# A nanobody interface on the helical face of NinG

The binder, a nanobody, covers a largely helical face of the recombination protein NinG from *Pseudomonas*. Two stretches of helix form much of this surface, with a short strand and its neighbouring loop between them and a further helix near the end of the chain at one edge. The face is mixed in character: oily and aromatic side chains lie among charged ones. Every structure and ranking described here was computed, and no experiment yet shows whether any of these designs binds.

Target sequence, NinG: MQGAGPGRTPGDQGVRKEKLKSRADHLKDAEKAVRDYRCNYELSIGSGCISCGQSQEEIRAAQDWTVGGAFDAGHFMGKGARPELRLTPSNIWLQCQACNSGSYMHARKGYTVSQGFRTGLIARIGLEAVEALEADHEPRKYTVEELKAITAEYRAKTRELKKGEAA

Starting nanobody: QVQLVESGGGLVQAGGSLRLSCAASGITFLLPFMGWYRQAPGKERELVAGINTAIDITYYADSVKGRFTISRDNAKNTVYLQMNSLKPEDTAVYYCAAKLGRYSPDAYWGQGTQVTVSS

Predicted starting complex, target first:
């Protein structure tokens, strides 16, 4: 068996310079910041799941020991098919974990999670706004500087939201 | 307790411009929709323009699209309505509202500011 060259155990050989993040890393940071804000905001105003309509109380009662897993933010227009809408706040909404994970529960009743999402979205923002979102094919090629700005903006919005809740 | 104070109304000739301001105080970050409604004598109150800052969507009545622009300064909790190319039919009392969403039935309302557009 051919041994590899000298391996490097994770070292503490003094202070290391901060690694440069790739554009992809910055994009993930920005998406997380937007998703965190959207999720926390909808929770703070008492919204239920956009897709199935269940209240926060109903969802928590079904998952009474799950830490941090009852809710997540989901994309209306998926980021694989519609990467241009990945960071768009009106494309990101609160879902219960079952709906967000791609559970087939609604499909068994002749009703898909995506159909429920669209129906819920129409109720929240109106048909015209939903159709505008679906039709928005404007390319959004963010620079690293723009991604950093988006990340900072949404983290600040989340901090301000949490300050108001604590008051 | 949310309080809304409008300013910027007045008398203006057709073709002119006005800028309305609505300063909000209280727990307004929980009310992401702020908008301007107007009511002319004998008519129902109608949405003119609205902005939802949680999702970055604006709304405009068809009658004002292209002439009016809504904006919000989050640091000042103030919503602005820039009204250009004013017409006599824009004459109304303009009310600021803060709500959970455009279609929510409950709102906090300002006292209103009169806009009069003479021909």
């Amino acid at each position: 068996m051919q041994g590899a060259g000298p391996g490097r155990t994770p070292g503490d050989q003094g202070v290391r310079k901060e690694k440069l993040k790739s554009r992809a890393d910055h994009l993930k940071d920005a998406e997380k910041a937007v998703r965190d804000y959207r999720c926390n905001y909808e929770l703070s105003i008492g919204s239920g799941c956009i897709s199935c309509g269940q209240s926060q109380e109903e969802i928590r009662a079904a998952q009474d020991w799950t830490v941090g897993g009852a809710f997540d933010a989901g994309h209306f227009m998926g980021k694989g098919a519609r990467p241009e809408l990945r960071l768009t706040p009106s494309n990101i909404w609160l879902q219960c974990q079952a709906c967000n994970s791609g559970s087939y529960m609604h499909a068994r009743k002749g009703y898909t999670v995506s159909q429920g999402f669209r129906t819920g979205l129409i109720a929240r923002i109106g048909l015209e706004a939903v159709e505008a979102l679906e039709a928005d094919h404007e390319p959004r090629k963010y620079t690293v500087e723009e991604l950093k700005a988006i990340t900072a903006e949404y983290r600040a919005k989340t901090r301000e939201l949490k300050k108001g809740e604590a008051a | 307790q949310v309080q809304l104070v409008e300013s910027g109304g007045g008398l203006v000739q057709a073709g002119g411009s006005l800028r309305l301001s609505c300063a909000a105080s209280g727990i307004t970050f929980l009310l992401p929709f702020m908008g301007w409604y107007r009511q002319a004598p004998g008519k129902e109150r109608e949405l003119v323009a609205g902005i939802n800052t949680a999702i970055d969507i604006t709304y405009y009545a068809d009658s004002v699209k292209g002439r009016f622009t809504i904006s919000r300064d989050n640091a000042k909790n103030t919503v602005y309505l820039q009204m250009n190319s004013l017409k006599p039919e824009d004459t109304a009392v303009y009310y600021c509202a803060a709500k959970l969403g455009r279609y929510s039935p409950d709102a906090y309302w300002g006292q209103g500011t009169q806009v009069t557009v003479s021909s």

Residues are numbered sequentially along each chain. In the starting design, the first binding loop (CDR1) placed Phe29 against the target's Leu161 and Gly164, and Pro32 against its Tyr41. In the second (CDR2), Ile55 packed on Pro89, Ser90 and Trp93, Ile57 on Ser90 and Ile125, and the Tyr59 side chain hydrogen-bonded to the backbone of Ile125. In the third (CDR3), Leu100 met Ile45, and Tyr103 met Ile125 and Gly126. Framework residue Lys65 formed a salt bridge with Glu128.

## The first loop against the outer helices

The first mutant combined two swaps, serine in place of Phe29 in CDR1 and serine in place of Thr53 in CDR2. Predicted binding was greatly reduced, and the starting design was kept. Phe29 had packed on Leu161 and Gly164, while Thr53 had made only slight contact with Lys157. No reliable pose emerged for the mutant. Loss of the large aromatic side chain is a plausible cause, but the paired swaps cannot be separated.

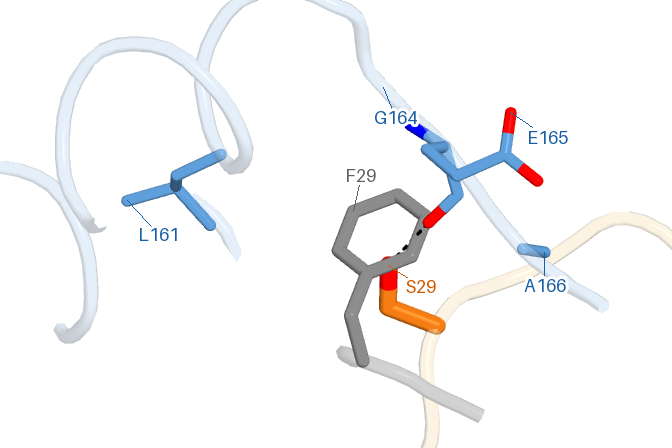
Serine in place of Phe29, with the old side chain in gray, the new one in orange and target residues Leu161, Gly164, Glu165 and Ala166 in blue. Each close-up shows one of several predicted models, with close polar atoms joined by dashes; the text follows the consensus of the predictions, so the two can differ.

The next mutant carried lysine in place of Pro32, also in CDR1. It ranked far worse, so the starting design remained the working design. Pro32 had packed on Tyr41 of the target; the mutant's own placement was too uncertain to interpret. Since lysine can also pack on an aromatic ring, the contacts leave the size of this predicted loss unexplained.

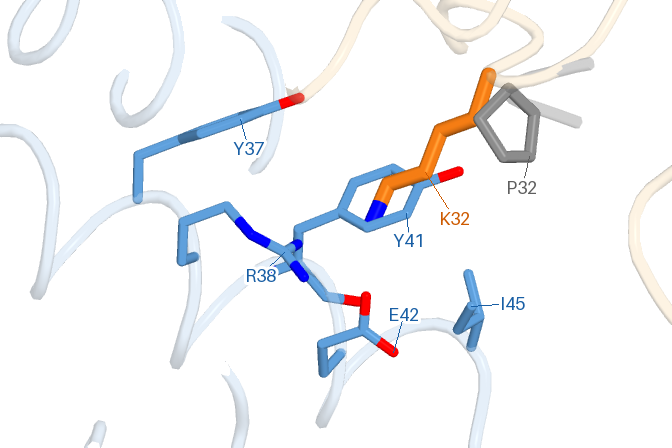
Lysine in place of Pro32, laid onto the earlier design's pose, near Tyr37, Arg38, Tyr41, Glu42 and Ile45.

## The third loop beside Ile45

In CDR3, tyrosine took the place of Leu100. The swap was predicted to destabilize the complex, and the working design did not change. Leu100 had packed on the target's Ile45, an oily pairing, but the model gave no trustworthy position for the tyrosine. Its rigid, bulky ring may have suited this spot poorly.

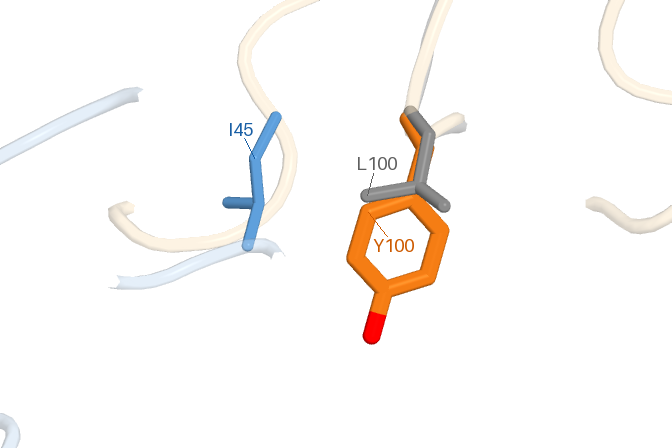
Tyrosine in place of Leu100, near Ile45.

The same position then received lysine in place of Leu100. Predicted binding was improved, and this mutant became the working design. The lysine made only slight contact with Tyr41 and Ile45, less than leucine had made with Ile45. Elsewhere, Ala54 now packed on Tyr37 and Asp56 on Pro89. Lysine's flexible chain may have let the loop settle differently, although the direct contacts at position 100 do not account for the gain.

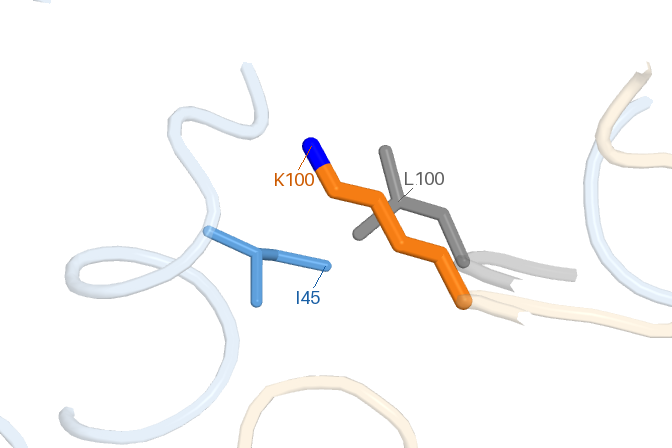
Lysine in place of Leu100, near Ile45.

## Tyr59, Tyr103 and the helix around Ile125

Two tyrosines were altered together: leucine replaced Tyr59 in CDR2, and histidine replaced Tyr103 in CDR3. This mutant ranked far worse and was set aside. The Tyr59 side chain had hydrogen-bonded to the backbone of Ile125, whereas leucine, which cannot form such a bond, only grazed that residue. Tyr103 had packed on Ile125 and Gly126; histidine held no steady contact. An unfavourable closeness between the binder's Asp62 and the target's Glu128, both negative, also disappeared, without rescuing the prediction.

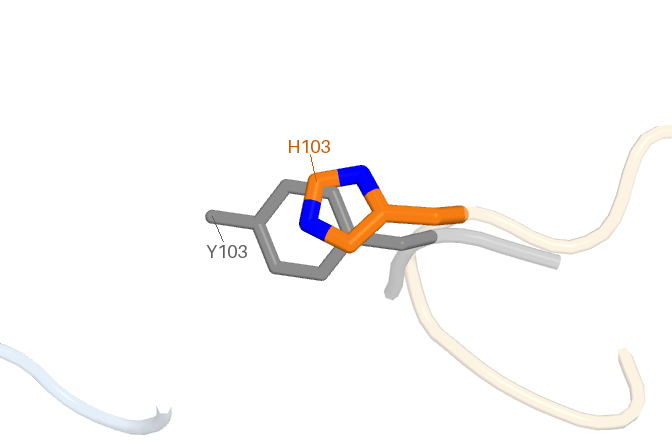
Histidine in place of Tyr103, with the old binder laid onto the new pose and no target residue close enough to be drawn.

## Leu30 and the second loop

Another double mutant had alanine in place of Leu30 in CDR1 and methionine in place of Ile57 in CDR2. It ranked worse, leaving the working design as it was. Leu30 had packed on Ser44 and Ile45, while alanine touched Tyr41 and Ile45 only lightly. Methionine kept the packing on Ser90 and Ile125, but the hydrogen bond from Tyr59 to Ile125 was lost. Alanine's small size may have contributed, though neither swap was tested alone.

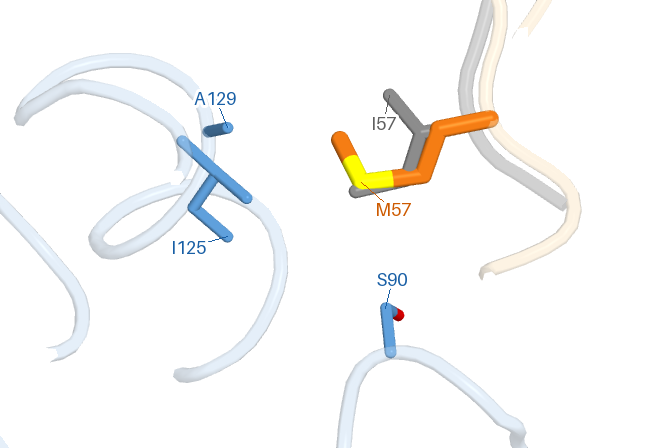
Methionine in place of Ile57, near Ser90, Ile125 and Ala129.

Threonine in place of Ile55 changed a central CDR2 residue. A large predicted loss followed, and the swap was not carried forward. In the working design, Ile55 packed on Arg38, Pro89, Ser90 and Trp93; with threonine, the model reached no dependable arrangement. Threonine resembles isoleucine in being branched, but it is smaller and more polar, which probably suits this oily contact less well.

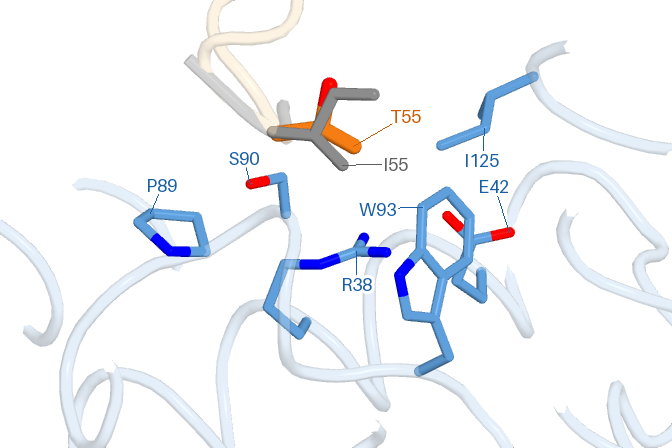
Threonine in place of Ile55, near Arg38, Glu42, Pro89, Ser90, Trp93 and Ile125.

Serine was next placed at two neighbouring CDR1 positions, replacing Phe29 and Leu30. Predicted binding was reduced, and the working design stood. Phe29 had packed on Glu160 and Leu161, of which serine kept only Glu160. Leu30 had packed on Ser44 and Ile45, but its replacement merely brushed Tyr41. Two small polar side chains likely gave up oily contact here, in shares that cannot be divided.

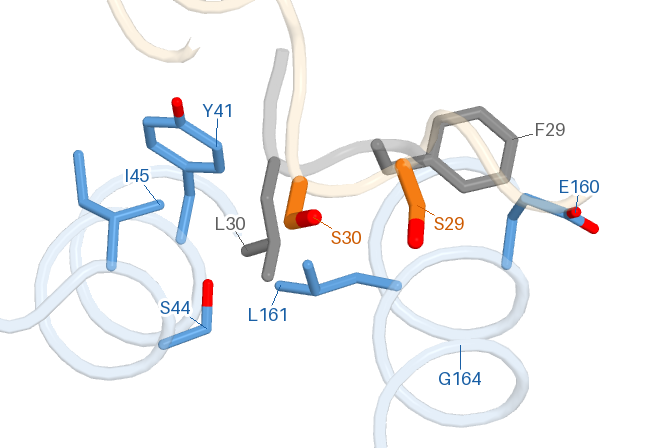
Serine in place of both Phe29 and Leu30, near Tyr41, Ser44, Ile45, Glu160, Leu161 and Gly164.

## The second and third loops revisited

A further pair of swaps put asparagine in place of Tyr59 and serine in place of Tyr103. The mutant ranked worse and was not adopted. The bond from the Tyr59 side chain to the backbone of Ile125 gave way to light contact with Ile125 and Ala129. Tyr103's packing on Ile125 and Gly126 shrank to a faint touch on Ala123, and Asp56 lost Pro89. Losing two aromatic side chains is a reasonable explanation, but not one that assigns blame to either.

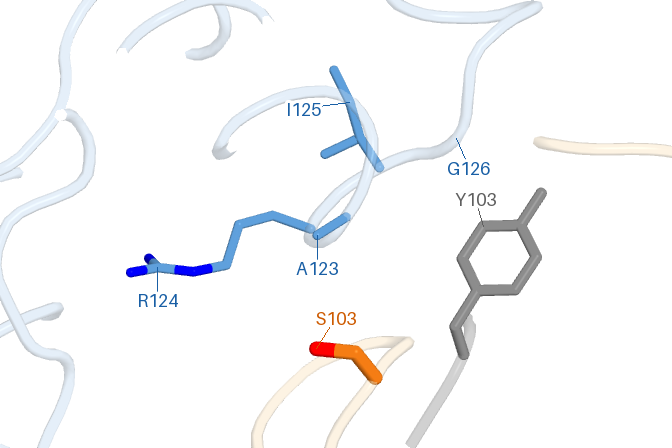
Serine in place of Tyr103, near Ala123, Arg124, Ile125 and Gly126.

At position 55, methionine stood in place of Ile55. This swap was predicted to destabilize the complex strongly, and the working design was retained. Ile55 had packed on Arg38, Pro89, Ser90 and Trp93, and no confident replacement for those contacts was modelled. Methionine is also oily, so polarity cannot be the reason; its longer, unbranched and more flexible shape may be.

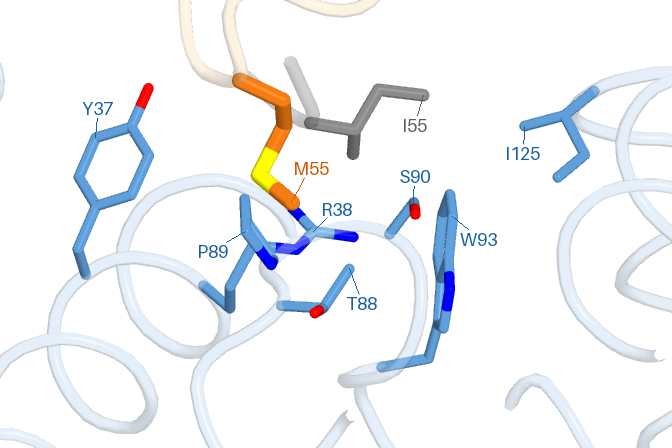
Methionine in place of Ile55, laid onto the earlier design's pose, near Tyr37, Arg38, Thr88, Pro89, Ser90, Trp93 and Ile125.

## Position 101 and its neighbours

Arginine in place of Gly101 introduced a long, positive side chain into CDR3. Predicted binding was essentially unchanged, and the swap was not kept. Glycine had held no steady contact. Arginine gained a salt bridge with Glu42 and a hydrogen bond to Ser47, but it also packed on Arg124, which carries the same charge. Ile57 meanwhile lost its packing on Ile125. Favourable and unfavourable effects may have cancelled.

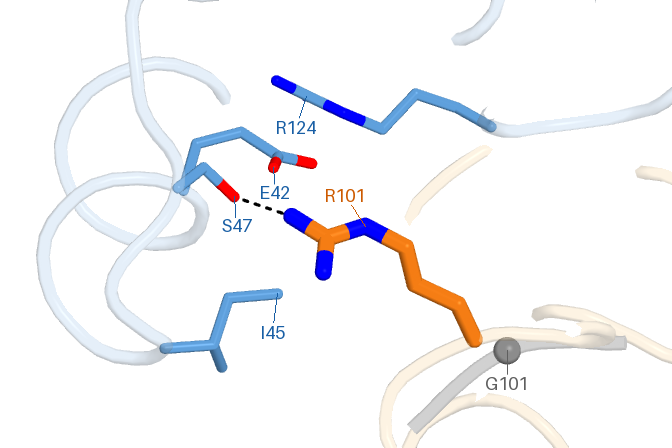
Arginine in place of Gly101, near Glu42, Ile45, Ser47 and Arg124.

The next mutant joined isoleucine in place of Leu30 to serine in place of Gly101. It ranked worse than the working design, which was left unaltered. Isoleucine still packed on Ile45 but no longer on Ser44, and the serine only skimmed Arg124. Thr53 lost a hydrogen bond from its backbone to Lys157, and Ala54 lost Tyr37. These scattered losses fit the prediction without showing which swap caused it.

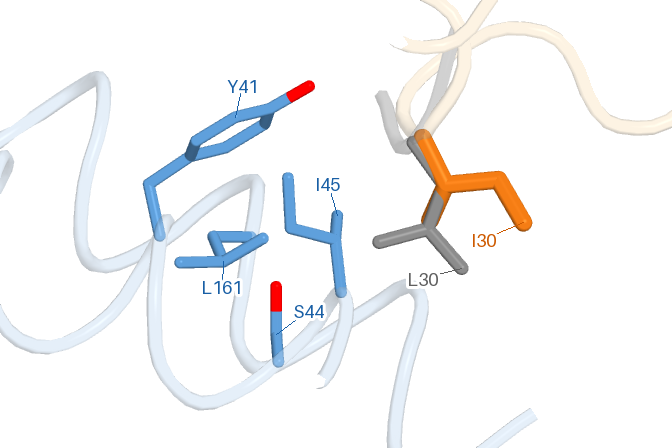
Isoleucine in place of Leu30, near Tyr41, Ser44, Ile45 and Leu161.

Tryptophan in place of Leu30 was then paired with leucine in place of Tyr103. A predicted loss resulted, and neither swap was carried forward. Tryptophan packed on Ser44, Gly164 and Glu165, reaching new residues but giving up Ile45. Leucine exchanged Tyr103's packing on Ile125 and Gly126 for slight contact with Ala123 and Arg124. Leucine is oily but not aromatic, which may matter at position 103, although the pairing leaves this open.

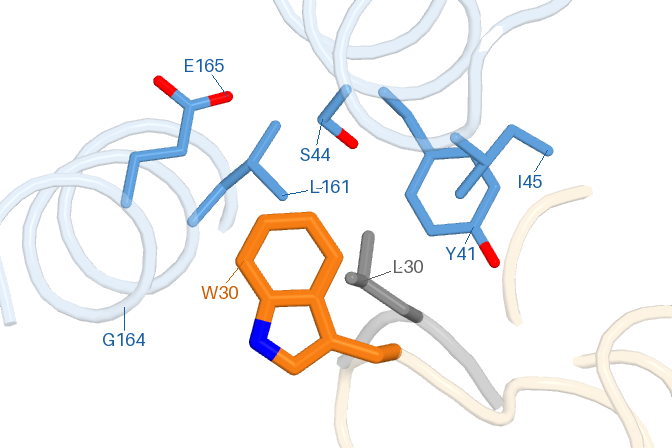
Tryptophan in place of Leu30, near Tyr41, Ser44, Ile45, Leu161, Gly164 and Glu165.

## Leu30 and Pro32 beside Tyr41

Tyrosine in place of Leu30 was examined alone. The mutant ranked about level with the working design and did not replace it. Tyrosine packed on Ser44 and Ile45 just as leucine had. Thr53's backbone bond to Lys157, Ala54's packing on Tyr37 and a hydrogen bond from Asp56 to Tyr154 were absent. The preserved local packing probably explains why so little changed overall.

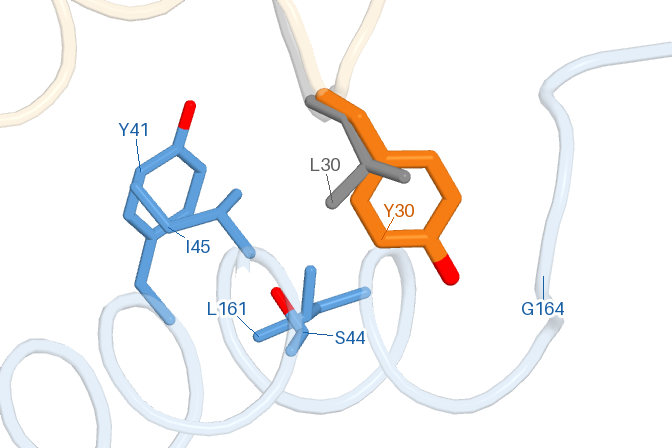
Tyrosine in place of Leu30, near Tyr41, Ser44, Ile45, Leu161 and Gly164.

A double mutant followed, with isoleucine in place of Leu30 and lysine in place of Pro32. It ranked better and became the new working design. Isoleucine packed on Ile45, and its backbone hydrogen-bonded to Tyr41. Lysine packed on Tyr41, as proline had, while Ala54 lost Tyr37. Lysine's long carbon chain probably helped preserve contact with the aromatic ring. The gain belongs to the pair: neither swap had been tested alone in this background.

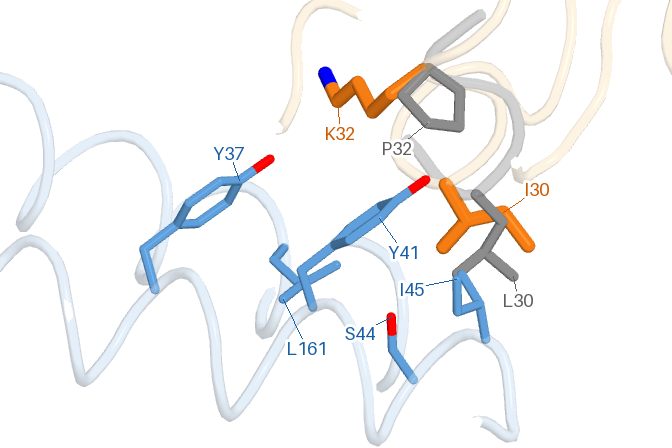
Isoleucine in place of Leu30 and lysine in place of Pro32, near Tyr37, Tyr41, Ser44, Ile45 and Leu161.

## Tyr103 and Ile55 in the revised interface

Aspartate in place of Tyr103 tested that CDR3 position by itself. Predicted binding was greatly reduced, and the working design was unchanged. Tyr103's packing on Ile125 and Gly126 vanished, with no steady contact from aspartate. Phe29 moved from Gly164 to Glu160, Ile30 exchanged Ile45 for Leu161, and Ala54 gained Tyr37 while Asp56 lost Pro89. A small, charged side chain is likely a poor substitute for a broad aromatic one here.

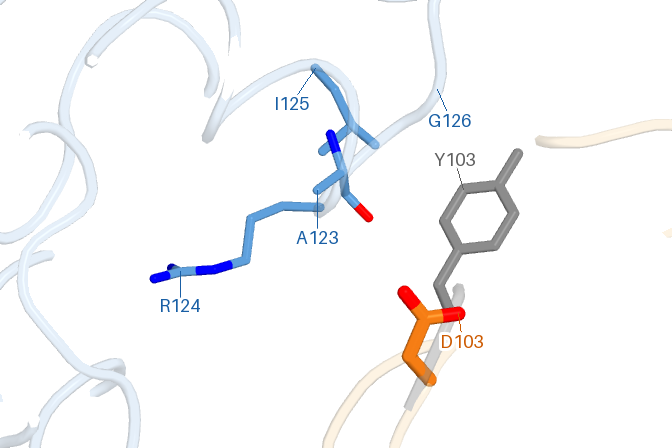
Aspartate in place of Tyr103, near Ala123, Arg124, Ile125 and Gly126.

Threonine in place of Ile55 was also tried in this newer background. It again ranked far worse and was not kept. The isoleucine had packed on Arg38, Pro89, Ser90 and Trp93, and once more no credible pose was found for the threonine mutant. The repeated result is consistent with a need for an oily side chain at this position.

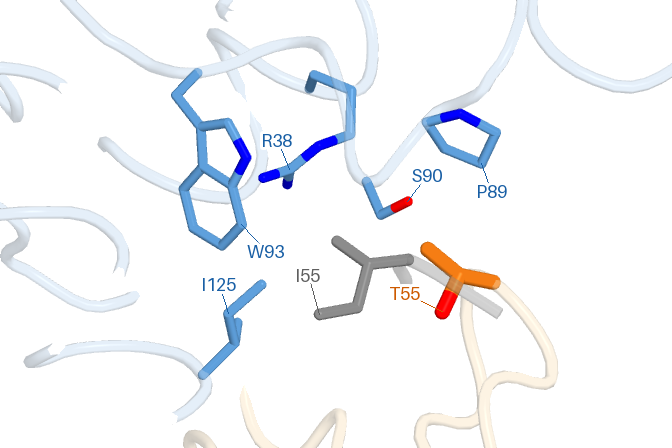
Threonine in place of Ile55, laid onto the earlier design's pose, near Arg38, Pro89, Ser90, Trp93 and Ile125.

With all the mutants compared, the best design was the one carrying isoleucine at position 30 and lysine at positions 32 and 100. It ranked far better than the starting nanobody, and its predicted interface was confident.

Final nanobody: QVQLVESGGGLVQAGGSLRLSCAASGITFILKFMGWYRQAPGKERELVAGINTAIDITYYADSVKGRFTISRDNAKNTVYLQMNSLKPEDTAVYYCAAKKGRYSPDAYWGQGTQVTVSS

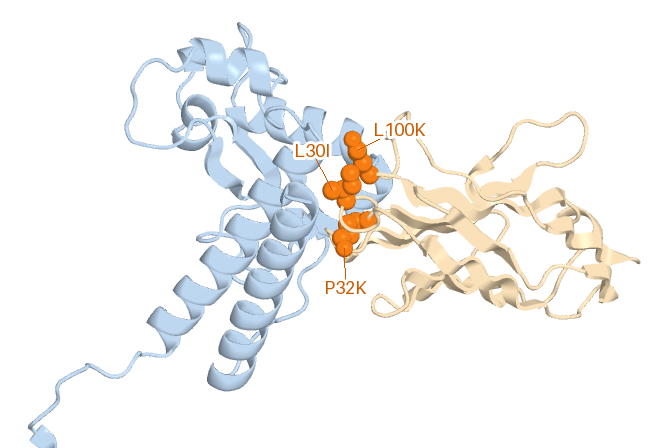
The whole final complex, with the target in pale blue, the binder in pale orange and the side chains that differ from the start as orange spheres.

## What this face of NinG wants from a binder

The predictions favor keeping isoleucine at position 55, against Arg38, Pro89, Ser90 and Trp93 of the target. Both threonine and methionine were predicted to be very costly there, so compact shape and oiliness both seem to matter. Tyrosine is favored at position 103, beside Ile125 and Gly126. Aspartate alone brought a large predicted loss, and histidine, serine and leucine all appeared in mutants that ranked worse, though always with another swap. Tyr59 offers a side-chain hydrogen bond to the backbone of Ile125, but its own importance was never isolated.

In the first loop, the predictions favor a large oily residue at position 29, with the caution that Phe29 was only ever changed alongside another residue. Position 30 faces Ser44 and Ile45 and tolerated leucine or tyrosine about equally; isoleucine belonged to one better pair and one worse one. Lysine at position 32 ranked far worse in the starting design but formed part of the later improvement, so its value appears to depend on context. At position 100, lysine is favored over leucine, and tyrosine is not.

The things to avoid are polar or flexible replacements for Ile55, loss of the aromatic ring at position 103, and small side chains at positions 29 and 30. A positive charge at position 101 can reach Glu42, but it also meets Arg124 and brought no predicted gain. Near Glu128, Lys65 supplies a matching charge while Asp62 brings a like one; neither was varied, so their worth remains an open question.